Side-chain recognition between a nanobody and a putative zinc ribbon protein

The target is a putative zinc ribbon domain-containing protein from Methanomicrobiaceae, possibly a single domain of it.

Target sequence: MNEQNEELFCQSCGIRIKSSDEQGTEKDGSKSPHYCSYCYMRGEFLQADITVNEMIELSAVKANKINVMPYDEAKKLNSVVIPGLKRWRE

Starting nanobody (VHH): DVQLQESGGGLVQAGGSLRLSCAASGSIDDFDIVGWWRQAPGKEREFVARILSGGTITLADSVKGRFTISIDSAENTLALQMNRLKPEDTAVYYCFAVDGRKYWGQGTQVTVSS

A model of the two together, with the target as the first chain:
């Protein structure tokens, strides 16, 4: 179901998806119900070969760069949240 | 659009060294990920090394202890220092970068003779 909900979170990097413009795309161009456009376009992950630990770090660096959260706080939060996201489970 | 251009490839004897460079048309410090992949004839492209924008470096197990990856911000280049080369390292080496899109260089040939 790709119905819009008020609080969607990217199941790869953990960011909040606030509009369809921030959604990634499936192979056929339709909006992803699970992933943001920074992570997932046309059915593929842009960071396809990285580990969960690397995603934890990359997302924390990005949060710090855009002044959302200090790096250490972001990394601590991501270490709890990101491993449980759909992309990284299993 | 970002352009990546590799240089420094060539023929070297086993045990030798080469240093590859990758020049970028945009600022190399602005990418989320920069790195190197390689492809031997008849094989799929394989990961060699990458640097995340926070500075974390990851190397493939097959090259750990022999290869070093670095960024020269002043020259706006990504480098791969390859030491103690083996014939198994023979491949076309590709620079890559990611910022919300993937970018690939054209490749530079490395040939290691036994």
């Amino acid at each position: 179901m790709n119905e819009q909900n008020e609080e969607l979170f990217c199941q790869s990097c953990g960011i909040r998806i606030k509009s369809s413009d921030e959604q990634g795309t499936e192979k056929d161009g339709s909006k992803s119900p699970h992933y943001c456009s920074y992570c997932y376009m046309r059915g593929e992950f842009l960071q396809a070969d990285i580990t969960v630990n690397e995603m934890i770090e990359l997302s924390a660096v990005k949060a710090n760069k855009i002044n959302v959260m200090p790096y250490d706080e972001a990394k601590k939060l991501n270490s709890v949240v990101i491993p449980g996201l759909k992309r990284w489970r299993e | 659009d970002v352009q990546l251009q590799e240089s420094g490839g060539g023929l070297v004897q086993a045990g030798g060294s080469l240093r590859l460079s990758c020049a970028a048309s945009g600022s190399i410090d602005d990418f989320d990920i920069v790195g190197w992949w390689r492809q031997a004839p008849g094989k799929e492209r394989e990961f060699v090394a990458r640097i995340l924008s926070g500075g974390t470096i990851t190397l493939a197990d097959s090259v750990k202890g022999r290869f070093t990856i670095s960024i020269d911000s002043a020259e706006n280049t990504l480098a791969l220092q390859m030491n103690r080369l083996k014939p198994e390292d023979t491949a076309v080496y590709y620079c890559f970068a990611v910022d919300g899109r993937k970018y690939w260089g054209q490749g530079t040939q490395v040939t290691v003779s036994s």

Every structure and outcome described here is computed, and none has been measured. Residues are numbered sequentially along each chain, without an antibody numbering scheme.

The starting design lies across a target helix and the loop preceding it. In the binder's CDR1, Asp32 rests against target Leu58 and forms a salt bridge with Lys62, while Ile33 meets Gln47. The binder's framework Trp37 lies against target Asp49, and its CDR3 Lys102 against Leu46. From CDR2, Arg50, Leu52 and Thr58 converge on target Glu54, and Thr56 hydrogen-bonds to Glu57. Each round mutates the baseline, the best design so far, and is compared with it.

Round 1. Gly54→Val adds a branched side chain to the binder's CDR2, where glycine only grazes target Val61. The variant ranks lower and is discarded. It cannot be placed reliably on the target, so its contacts are unknown. The loop may need glycine's small size or backbone freedom.

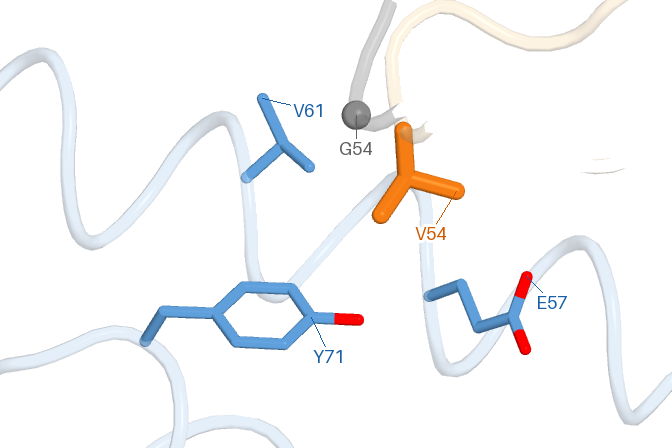
Gly54→Val near target Glu57, Val61 and Tyr71, with the old side chain gray, the new one orange and target residues blue, as in all close-ups. In every panel, a dashed line is a polar contact in that particular model; the description keeps to bonds found in a majority of the models.

Round 2. Leu52→Phe enlarges the CDR2 side chain that lies against target Glu54. Predicted binding is weaker, and leucine stays. The binding mode becomes uncertain, perhaps because a rigid ring fits poorly against the helix.

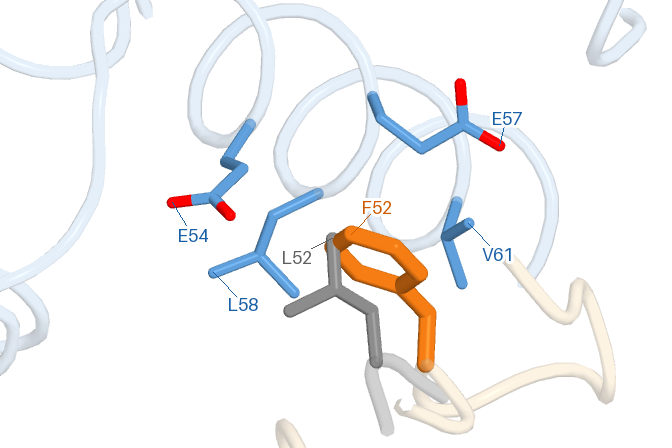
Leu52→Phe with target Glu54, Glu57, Leu58 and Val61.

Round 3. Arg50→Asn shortens a CDR2 residue with three roles: a hydrogen bond to the target's Asp49 backbone, contact with Ile50 and a salt bridge to Glu54. The modelled interface deteriorates, and the mutation is dropped. No dependable arrangement emerges. Asparagine is polar, but probably lacks the reach and charge to link these acidic residues.

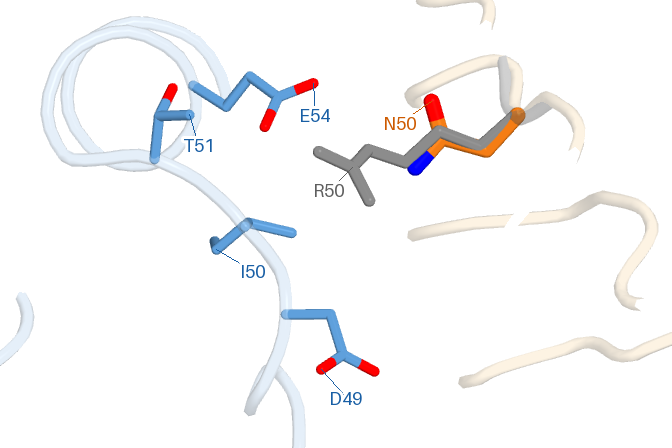
Arg50→Asn, laid onto the earlier design's pose, with target Asp49, Ile50, Thr51 and Glu54.

Round 4. Arg50→Val puts a small hydrophobic group in place of the same link to target Asp49, Ile50 and Glu54. This is expected to hurt, so arginine remains. Again the orientation is unresolved. Both replacements give up length and positive charge, suggesting that one or both matter here.

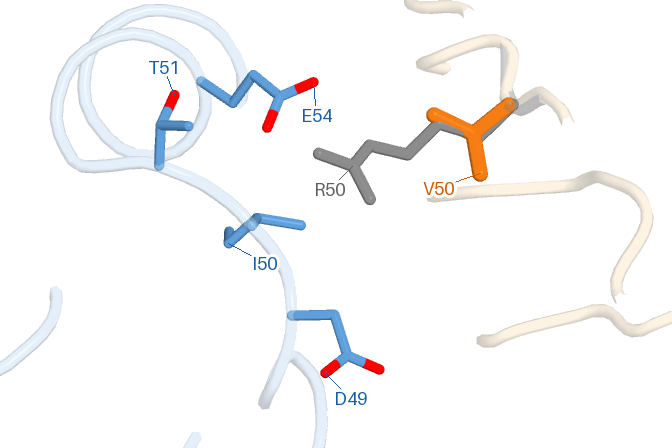
Arg50→Val, laid onto the earlier design's pose, with target Asp49, Ile50, Thr51 and Glu54.

Round 5. Thr56→Pro removes the CDR2 hydroxyl that hydrogen-bonds to target Glu57. The ranking hardly moves, and the baseline stands. Proline only brushes Glu57, which suggests that the hydrogen bond contributes little.

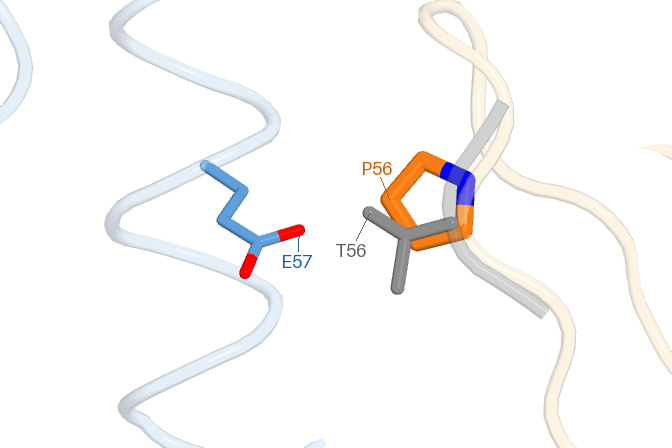
Thr56→Pro with target Glu57.

Round 6. Asp29→Val removes a CDR1 charge in marginal contact with target Lys65. Predicted affinity is about the same, and the mutation is not adopted. Valine finds no lasting partner, so this position appears peripheral.

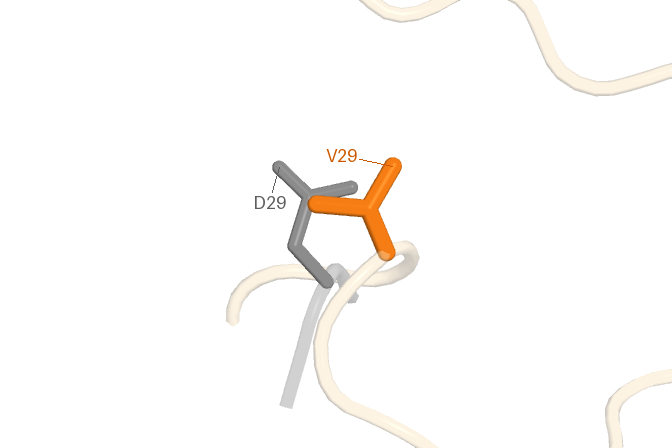
Asp29→Val, with no target residue close enough to be drawn.

Round 7. Gly100→Arg introduces a long, basic side chain into CDR3, where glycine just skims target Leu46. The modelled interface improves greatly, and this becomes the baseline. Arginine hydrogen-bonds to target Ser37 and lies against Tyr38. The likely benefit is reach, since the binder now engages a loop that glycine could not.

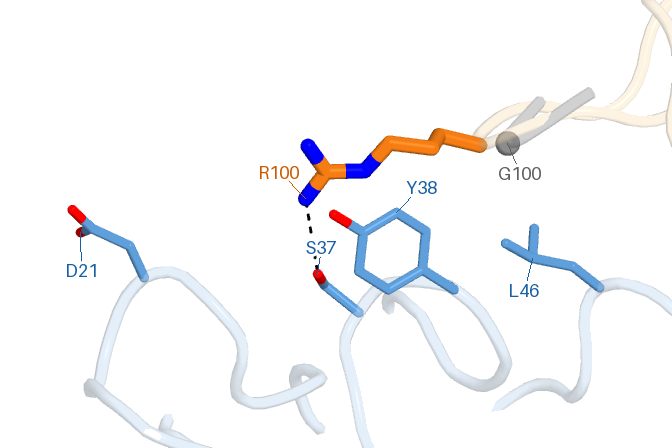
Gly100→Arg with target Asp21, Ser37, Tyr38 and Leu46.

Round 8. Thr58→Tyr replaces a CDR2 hydrogen-bond partner of target Glu54 with an aromatic residue. Predicted affinity falls, and threonine is retained. Tyrosine touches Glu54 without the bond, probably because its hydroxyl sits too far out. New contacts elsewhere, from binder Ile33 to target Leu58 and a salt bridge from binder Lys102 to target Glu44, do not compensate.

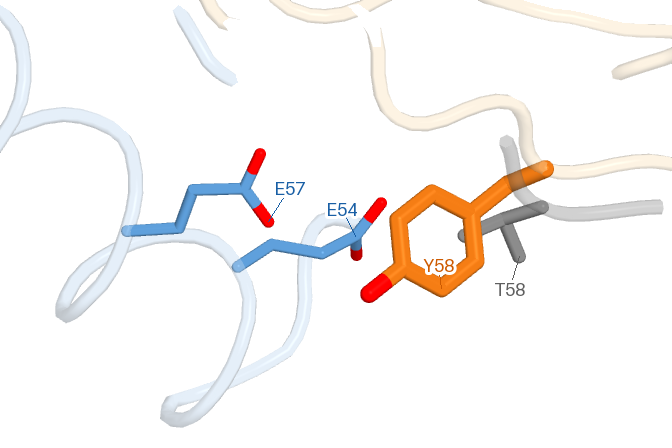
Thr58→Tyr with target Glu54 and Glu57.

Round 9. Arg100→Thr shortens and neutralizes the CDR3 residue that meets target Ser37 and Tyr38. The variant ranks lower and is set aside. Threonine keeps the Tyr38 contact but loses the Ser37 hydrogen bond, suggesting that touching the ring is only part of arginine's contribution.

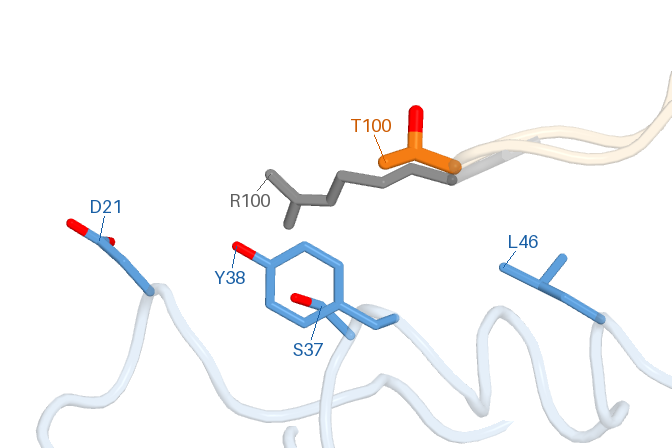
Arg100→Thr with target Asp21, Ser37, Tyr38 and Leu46.

Round 10. Thr56→Tyr enlarges a CDR2 residue that, in the current baseline, only grazes target Glu57. Predicted binding is stronger, and the mutation is carried forward. Tyrosine lies against both Glu54 and Glu57, plausibly covering their aliphatic stems. Together with the neutral proline result, this suggests that contact area matters more here than threonine's hydrogen bond.

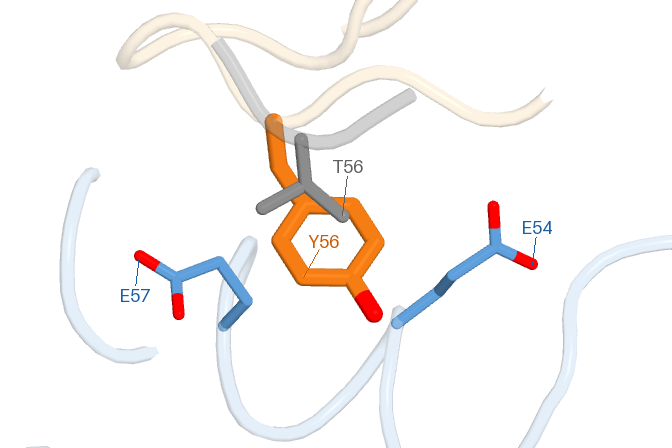
Thr56→Tyr with target Glu54 and Glu57.

Round 11. Lys102→Arg changes the basic group of a CDR3 residue resting on target Leu46. The ranking is essentially level, so lysine stays. Arginine hydrogen-bonds to the Leu46 backbone. Meanwhile, binder Arg100 gains a hydrogen bond to target Tyr38 and loses one that it makes in the baseline to the target's Asp21 backbone. These changes may offset one another.

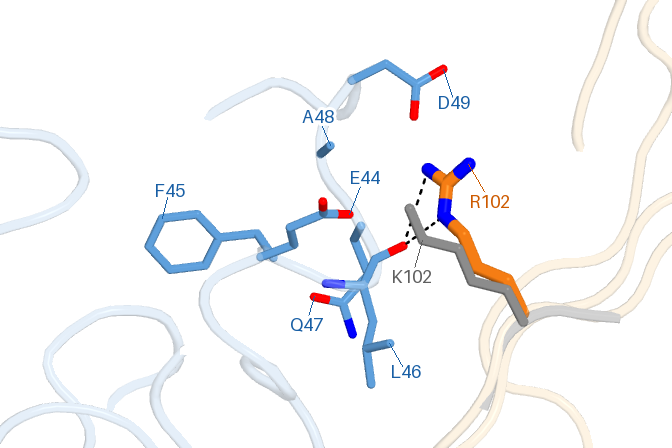
Lys102→Arg with target Glu44, Phe45, Leu46, Gln47, Ala48 and Asp49.

Round 12. Ser53→Asn alters a CDR2 residue that hydrogen-bonds to target Lys65 in the baseline. Predicted affinity holds steady, and serine is kept. Asparagine bonds to the same lysine, an apparently equivalent exchange.

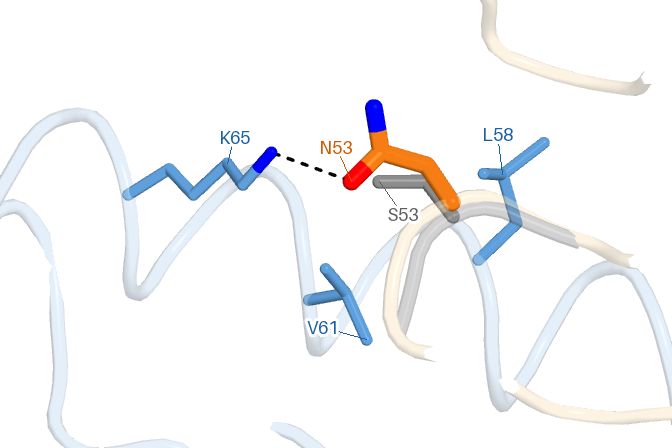
Ser53→Asn with target Leu58, Val61 and Lys65.

Round 13. Ser53→Ala deletes the binder hydroxyl that bonds to target Lys65. The variant ranks about equally, leaving the baseline in place. Alanine makes only glancing contact with target Leu58 and Val61. The lysine bond thus seems dispensable, as is common when water can replace a surface partner.

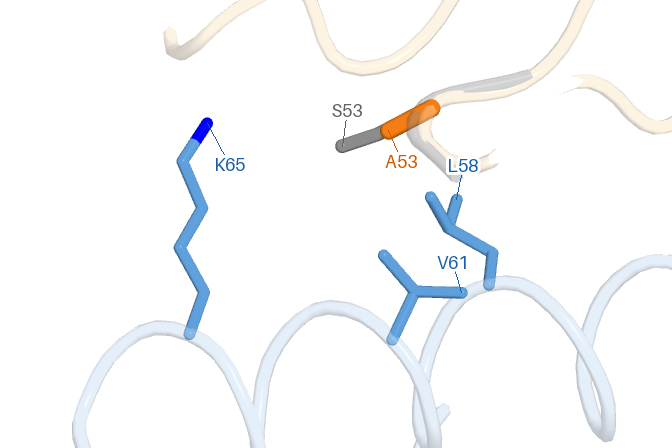
Ser53→Ala with target Leu58, Val61 and Lys65.

Round 14. Arg100→Glu reverses the charge of the CDR3 residue that hydrogen-bonds to target Ser37 and the Asp21 backbone while touching Tyr38. The modelled interface deteriorates, and arginine stays. Only the Tyr38 contact survives. A carboxylate cannot donate hydrogen bonds as arginine does, and it may also be repelled by target Asp21 and Glu22.

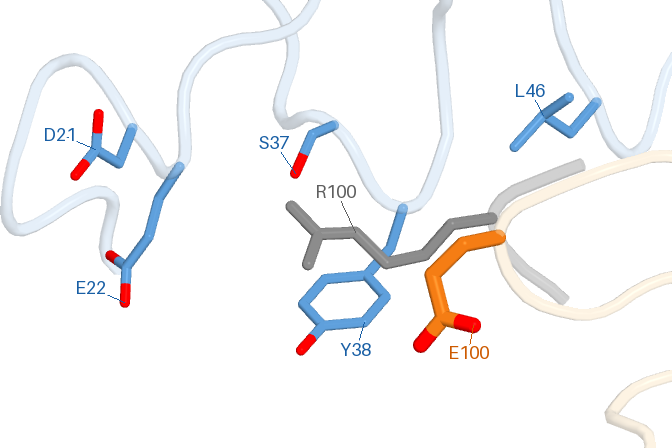
Arg100→Glu with target Asp21, Glu22, Ser37, Tyr38 and Leu46.

Round 15. Asp99→Phe trades a CDR3 acid, in faint contact with target Tyr38 and Leu46, for an aromatic ring. Predicted affinity rises, and the variant becomes the baseline. Phenylalanine settles against Tyr38, and binder Arg50 gains a salt bridge to target Asp49. Ring-to-ring contact is a likely contributor, as is removing a negative charge from beside an acidic surface.

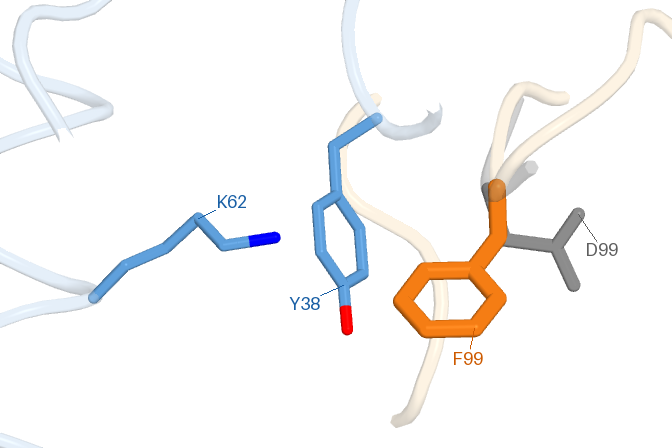
Asp99→Phe with target Tyr38 and Lys62.

Round 16. Arg100→Tyr places a ring where the binder's arginine lies against target Ser37 and Tyr38 and hydrogen-bonds to Ser37 and the Asp21 backbone. Predicted binding is much weaker, and the mutation is discarded. Tyrosine touches Tyr38 but makes neither bond, and binder Phe99 loses its own Tyr38 contact, so the neighboring rings may compete. A new hydrogen bond from binder Lys102 to the target's Phe45 backbone does not offset this.

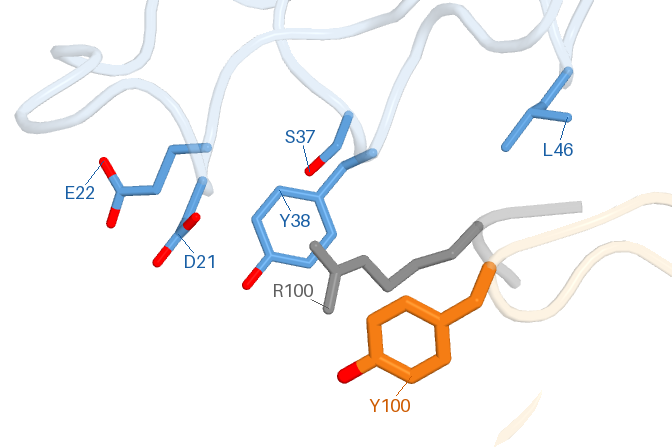
Arg100→Tyr with target Asp21, Glu22, Ser37, Tyr38 and Leu46.

Round 17. Lys102→Arg returns in a baseline where the binder's lysine both rests on target Leu46 and forms a salt bridge with Glu44. Predicted binding is about unchanged, and lysine is retained. Arginine preserves both contacts and adds hydrogen bonds to the target's Phe45 and Leu46 backbone. The contacts do not explain why these bring no gain.

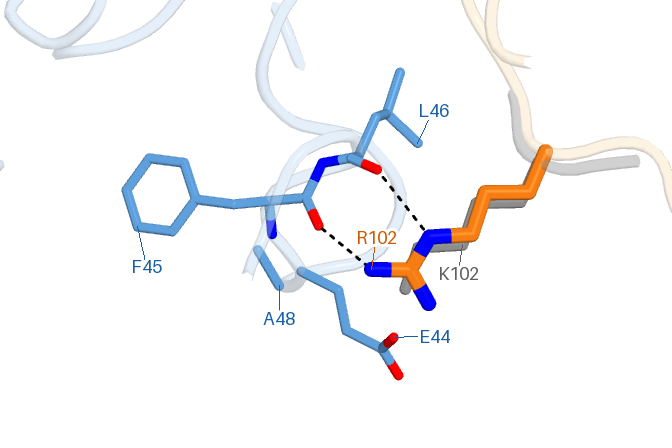
Lys102→Arg with target Glu44, Phe45, Leu46 and Ala48.

The best design overall carries Thr56→Tyr/Asp99→Phe/Gly100→Arg. It ranks far higher than the start, and its interface is predicted with confidence.

Final nanobody: DVQLQESGGGLVQAGGSLRLSCAASGSIDDFDIVGWWRQAPGKEREFVARILSGGYITLADSVKGRFTISIDSAENTLALQMNRLKPEDTAVYYCFAVFRRKYWGQGTQVTVSS

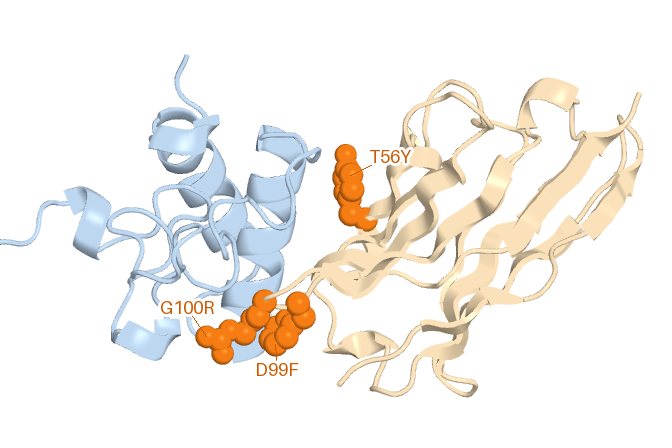
The whole final complex, with the target pale blue, the binder pale orange and side chains that differ from the start as orange spheres.

The predictions favor a binder that engages both the target's acidic stretch from Asp49 to Glu57 and its Ser37–Tyr38 loop. For the first, they favor arginine at binder position 50 to bridge Asp49 and Glu54, leucine at 52, a broad aromatic side chain at 56 and a short hydrogen-bond donor at 58. For the second, they favor a hydrophobic ring at 99 beside the long, positively charged donor Arg100. Either lysine or arginine serves at 102, near target Glu44 and Leu46. Binder Asp32, Ile33, Trp37 and Val98 also make contacts in the final model but were never varied, while positions 29 and 53 tolerate the substitutions tried.

The predictions disfavor replacing Arg50 with a shorter, neutral residue, putting valine at Gly54, or putting rings at binder positions 52 and 58. They also disfavor threonine, glutamate or tyrosine in place of Arg100. Added bulk is expected to help where the original residue scarcely reaches a nearby target surface, as at 56, 99 and 100, provided the binder's loop can accommodate it.